# Mutational analysis of a minibinder against an IDEAL domain-containing protein

The target, an IDEAL domain-containing protein from Bacillales, is represented by this sequence: MLHPTHEQSFMKKVKSAKHGKRPSRQVLQSLYAQMTMEYAVYHFNKERLQYMIDEALDNRDSVLFEDLTNHYNALIGEYKHGKTISEQGYELELDFKTK

The starting design is a 75-residue minibinder: SLKQQIADAKAEGKIRKNEFVAELKGILQKMDATSSKKRKKDYERQKARVVRRLLAFKRKNQDKILLLMRKLKAQ

Folding the sequences together gives this model.
Amino acid sequence: MLHPTHEQSFMKKVKSAKHGKRPSRQVLQSLYAQMTMEYAVYHFNKERLQYMIDEALDNRDSVLFEDLTNHYNALIGEYKHGKTISEQGYELELDFKTK
Amino acid sequence: SLKQQIADAKAEGKIRKNEFVAELKGILQKMDATSSKKRKKDYERQKARVVRRLLAFKRKNQDKILLLMRKLKAQ
């Protein structure tokens, strides 16, 4: 369930491609579930790559370090401009800059 | 081919993520349907478990993709 304060802020960010109607509770639930999973996956990928990069440095494995750093930079670049999720014509832009 | 295996693993990742999103949506719907504080706490635990299951899957899927990419480079 969305906390009342988070729901109000969340609803302000949701945009309709079809104009004028407030999203249903079910649309909000879908967008919230998608957002939760997108943030979870992004932070997991980022944190795991950071950990593996640190391990490569500790092991003096320069080939692995360069490969992992390239993957990390690709991840950051993929999410640099955010990601738009949608449900039934309603859209939400996700921002990943907090980390 | 290794390229096809990578594509299959990426496709599996997307399918499974969508399945976990649907599962979380269902839990949110159940939370909205009850006024019981006790049931809401149980649903919060269920939400956390679904996220943990997604991340456990994602870890395995990411490891598979990275291994396949290293094998491809070694060819």

The site is almost entirely helical. Binder helix 1 lies along target Gln29 to Met37, flanked by salt bridges from binder Asp32 to target Arg25 and from binder Lys17 to target Glu38. Helix 2 covers a hydrophobic patch formed by target Met37, Ala40, Val41 and Phe44, then makes polar contacts with target Asn45 and Arg48.

All structures and binding outcomes here are computational estimates, not measurements. Each candidate carries one mutation and is compared with the current lead, initially the starting design.

## Arg59→Val

Arg59→Val scores below the starting design and is set aside. On helix 2, the arginine rests against target Phe44, near the like-charged target Arg48. Valine touches both and removes the repulsion, so its own contacts do not explain the decline. Nearby losses may contribute: binder Leu55 leaves target Ala40, and binder Gln62 loses its hydrogen bond to Arg48.

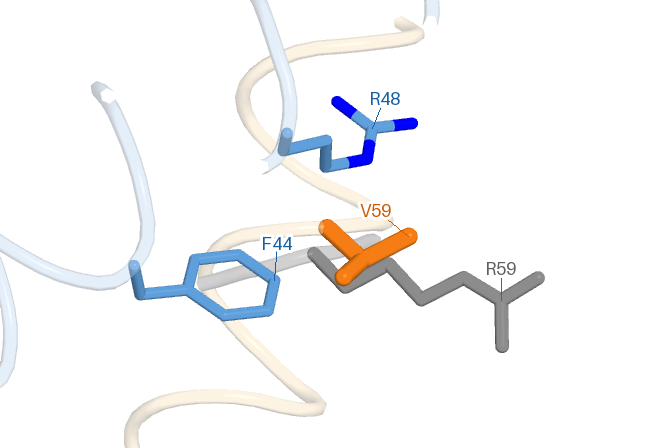
Arg59→Val, with the old side chain in gray, the new one in orange, and target Phe44 and Arg48 in blue. In every panel, a dashed line is a polar contact in that particular model; a bond that most other predictions lack is treated as absent in the text.

## Leu54→Trp

Computed binding is essentially unchanged by Leu54→Trp, so leucine stays. Both residues reach from helix 2 to target Met37 and Val41, and tryptophan adds a hydrogen bond to the Met37 backbone. Surrounding gains and losses may cancel: binder Phe20 gains contact with Met37, for example, while binder Val51 loses it.

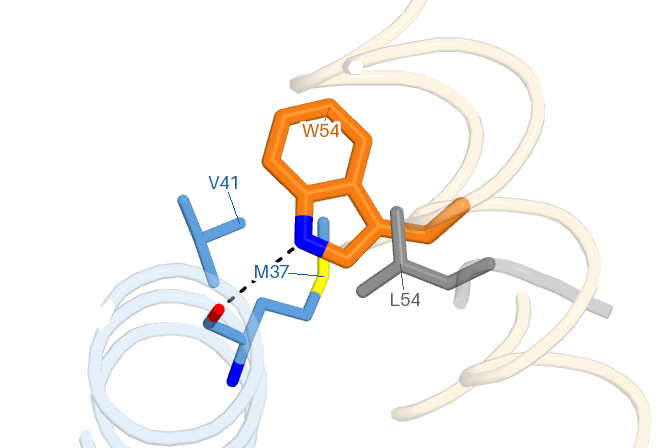
Leu54→Trp beside target Met37 and Val41.

## Gln29→Leu

The binder mutation Gln29→Leu scores level with the current lead and is not kept. The helix 1 glutamine only grazes target Gln26 and Gln29. Leucine settles against both, and binder Lys25 gains a hydrogen bond to Gln26, but covering such polar residues probably offers little hydrophobic benefit.

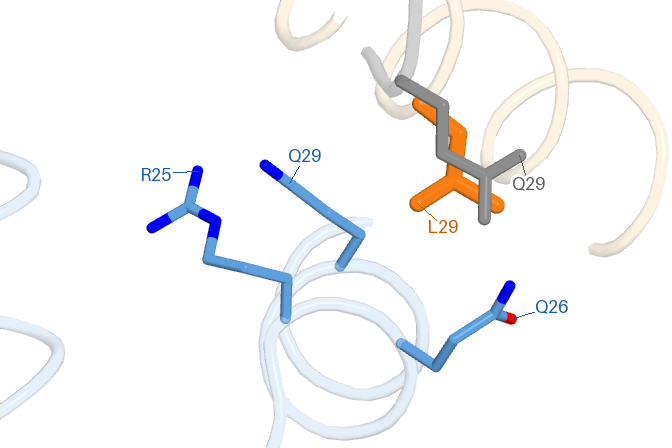
Binder Gln29→Leu with target Arg25, Gln26 and Gln29.

## Leu54→Glu

Predicted affinity is far lower with Leu54→Glu, and the candidate is dropped. Its complex cannot be modelled reliably, so the new contacts are unknown. Because leucine covers target Met37 and Val41, the likely cause is the cost of removing water from a carboxylate at a nonpolar surface.

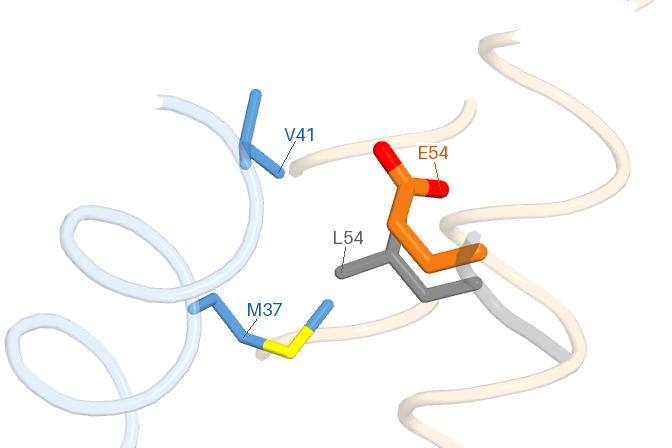
Leu54→Glu shown with target Met37 and Val41.

## Val21→Ala

Val21→Ala is predicted to stabilize the complex, and this candidate becomes the current lead. On helix 1, valine contacts target Ala33, Gln34 and Met37, whereas alanine reaches only Gln34. Binder Lys17 now packs against target Glu38, although several contacts elsewhere disappear. The smaller side chain may let the helices sit together more comfortably.

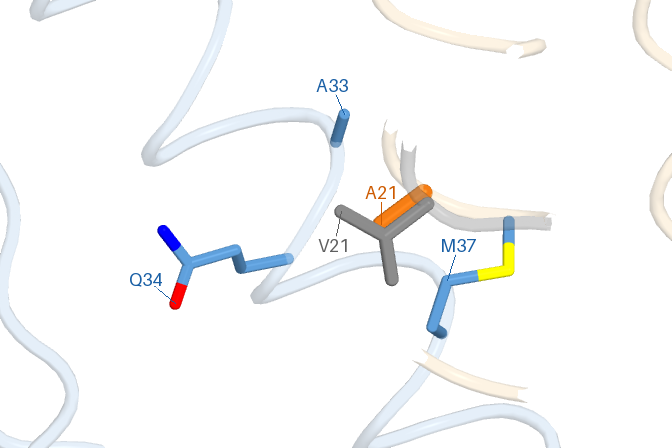
Val21→Ala opposite target Ala33, Gln34 and Met37.

## Met69→Gln

Met69→Gln is computed to be neutral and is not carried forward. Toward the end of helix 2, packing against target His71 gives way to a hydrogen bond with the same residue, apparently an even exchange.

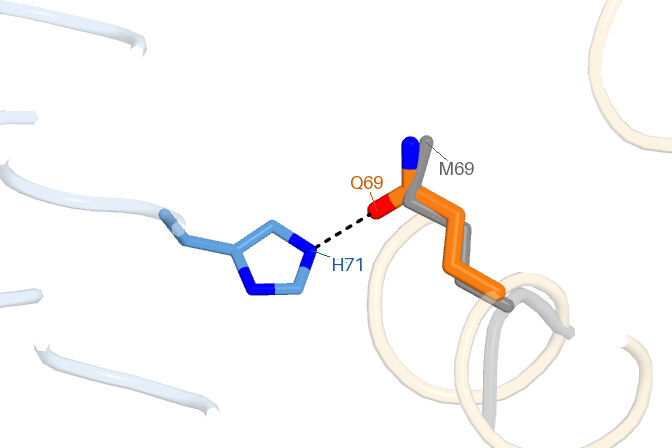
Met69→Gln next to target His71.

## Ala21→Glu

With Ala21→Glu, predicted affinity holds steady, and alanine remains. Glutamate keeps the contact with target Gln34 and extends to target Met37. Among other shifts, binder Gln62 regains a hydrogen bond to target Asn45, while binder Lys17 stops packing against target Glu38. A longer side chain can therefore fit here, perhaps because this one is flexible and can turn its charge toward solvent.

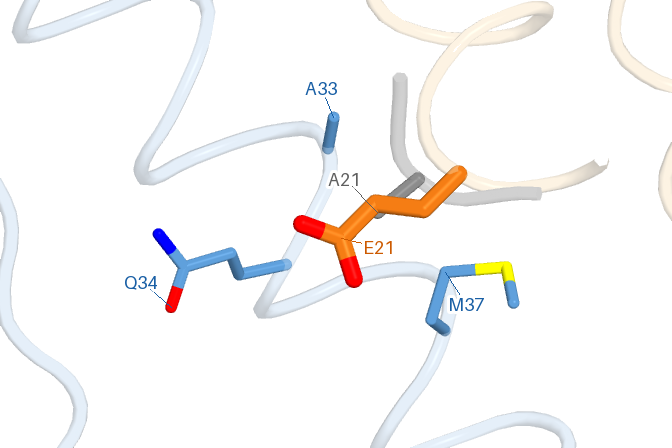
Ala21→Glu with target Ala33, Gln34 and Met37.

## Arg59→Lys

Arg59→Lys scores about the same as the current lead, which is retained. Like arginine, lysine lies against target Phe44 and Arg48 and places a positive charge near the latter. Binder Gln62 recovers its hydrogen bond to Arg48 without evident benefit.

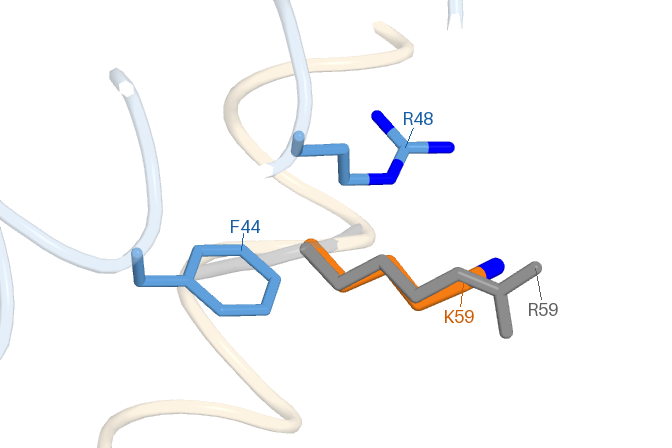
Arg59→Lys beside target Phe44 and Arg48.

## Leu24→Tyr

Computed binding goes up with Leu24→Tyr, which joins Ala21 in the current lead. Tyrosine preserves the contacts that this helix 1 leucine makes with target Ala33, Thr36 and Met37, and also reaches target Tyr32. The broader aromatic surface plausibly accounts for the gain. Elsewhere, binder Gln62 forms a hydrogen bond to target Arg48, and binder Leu66 parts from target Met52.

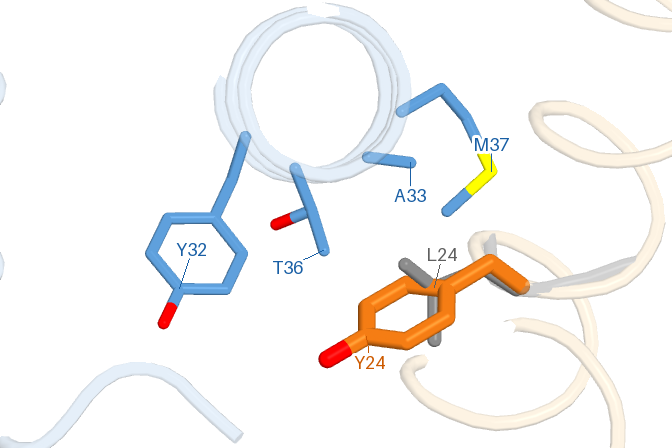
Leu24→Tyr among target Tyr32, Ala33, Thr36 and Met37.

## Arg70→Phe

Arg70→Phe leaves predicted affinity much as it is and is not adopted. Near the end of helix 2, arginine only brushes target Leu64 and Asp67. Phenylalanine makes a fuller, hydrophobic contact with Leu64, while binder Gln62 loses its bond to target Arg48. The new contact may be too peripheral to matter.

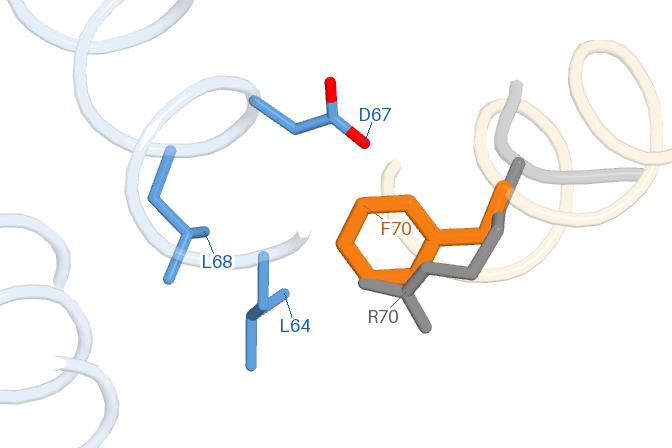
Arg70→Phe near target Leu64, Asp67 and Leu68.

## Arg59→Lys in the Tyr24 background

In a binder that now carries Tyr24, Arg59→Lys is again computed to be neutral, and arginine stays. Lysine keeps the contact with target Phe44 and adds one with target Arg48, but the like charges remain close, so the local chemistry changes little.

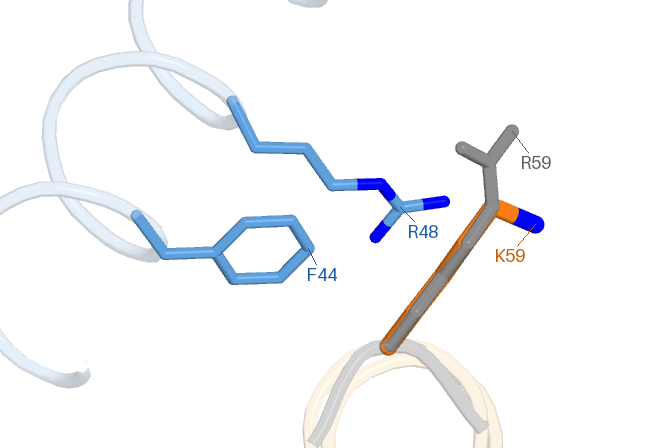
Arg59→Lys with target Phe44 and Arg48.

## Lys25→Asn

Computed binding hardly moves with Lys25→Asn, and the current lead stands. The helix 1 lysine lies across target Gln29 and Ser30. The shorter asparagine gives up Gln29 but stays against Ser30 and hydrogen-bonds to its backbone, which may compensate.

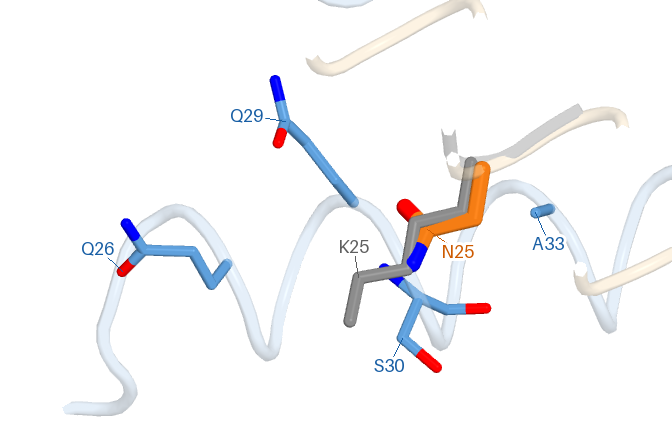
Lys25→Asn facing target Gln26, Gln29, Ser30 and Ala33.

## Lys25→Ser

Lys25→Ser scores on a par with the current lead and is not kept. Serine replaces the lysine's packing with a hydrogen bond to the backbone of target Ser30. Binder Leu28 gains a backbone hydrogen bond to target Gln29, and binder Met31 loses contact with target Met1. Position 25 seems to accept polar residues of quite different lengths.

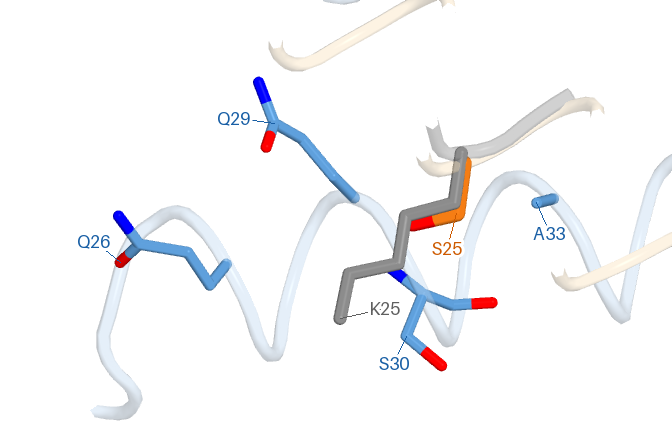
Lys25→Ser with target Gln26, Gln29, Ser30 and Ala33.

## Asp63→Asn

Asp63→Asn is predicted neither to stabilize nor to destabilize the complex, so aspartate remains. The salt bridge from helix 2 to target Arg48 becomes a hydrogen bond, suggesting that a neutral polar partner serves this arginine about as well as a charged one.

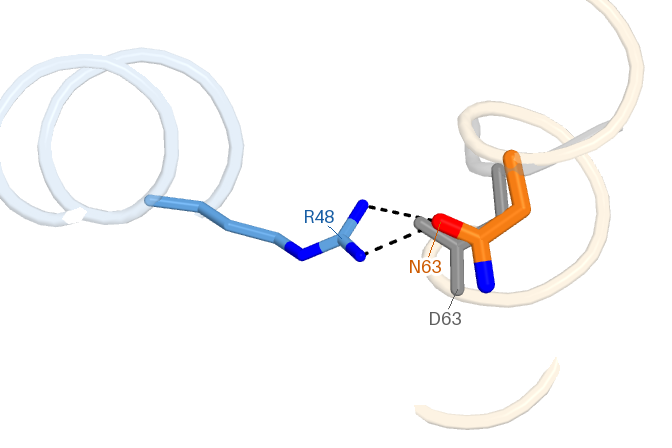
Asp63→Asn beside target Arg48.

## Ala21→Leu

Predicted affinity is lower with Ala21→Leu, and alanine is retained. Where alanine touches only target Gln34, leucine also meets target Ala33 and Met37, as valine does. Binder Leu55 gains target Val41, but binder Lys17, Lys25 and Lys58 lose packing against target Glu38, Gln29 and Phe44, respectively. A branched hydrophobic residue here may shift the binder out of its preferred seating.

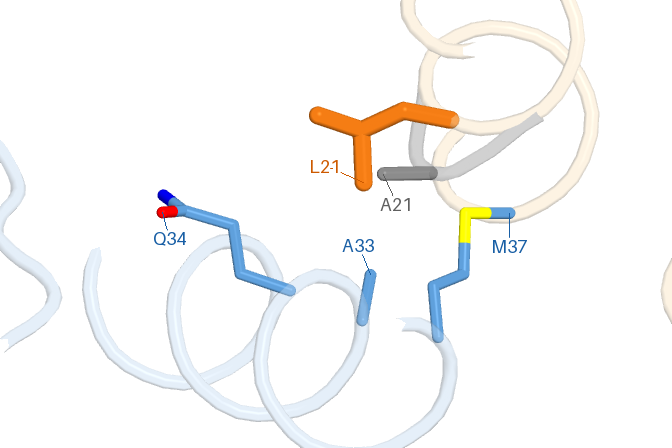
Ala21→Leu opposite target Ala33, Gln34 and Met37.

## Arg59→Met

Arg59→Met makes no appreciable difference to computed binding and is not adopted. Methionine keeps the contact with target Phe44 and lies against target Arg48 without charge repulsion. Since arginine, lysine and methionine are comparable and valine scores below arginine, length or helix propensity probably matters more here than charge.

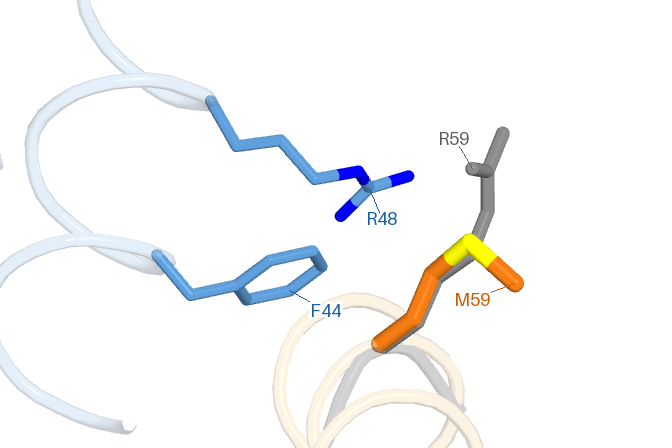
Arg59→Met beside target Phe44 and Arg48.

## The resulting design and the target's preferences

The best design in the series carries Val21→Ala/Leu24→Tyr and scores far above the starting design, with a confidently predicted interface. Its sequence is: SLKQQIADAKAEGKIRKNEFAAEYKGILQKMDATSSKKRKKDYERQKARVVRRLLAFKRKNQDKILLLMRKLKAQ

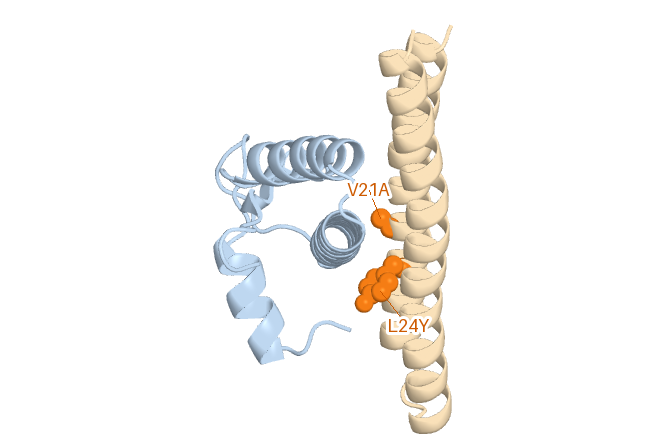
The whole complex, with the target in pale blue, the binder in pale orange and the Val21→Ala/Leu24→Tyr side chains as orange spheres.

The predictions favor a binder that covers the target's nonpolar surface from Tyr32 to Phe44 with side chains shaped to the available space. On helix 1, they favor tyrosine over leucine at position 24, where it spans target Tyr32 to Met37, and alanine at position 21. Glutamate is tolerated at 21, whereas valine and leucine are computed to be unfavorable despite touching more of the target.

On helix 2, the predictions favor a large hydrophobic residue, leucine or tryptophan, at position 54 over target Met37 and Val41; glutamate there is the clearest thing to avoid. Binder Leu55 and Lys58, neither of which is varied, share target Phe44 with position 59, where a long, flexible side chain is preferred to valine.

Around this core, binder Lys17, Asp32, Asp63 and Lys73 form modelled salt bridges with target Glu38, Arg25, Arg48 and Asp67, respectively, although a hydrogen bond suffices at position 63. Binder positions 25, 29, 69 and 70 accept the mutations examined, and new contacts there bring no clear gain in predicted affinity.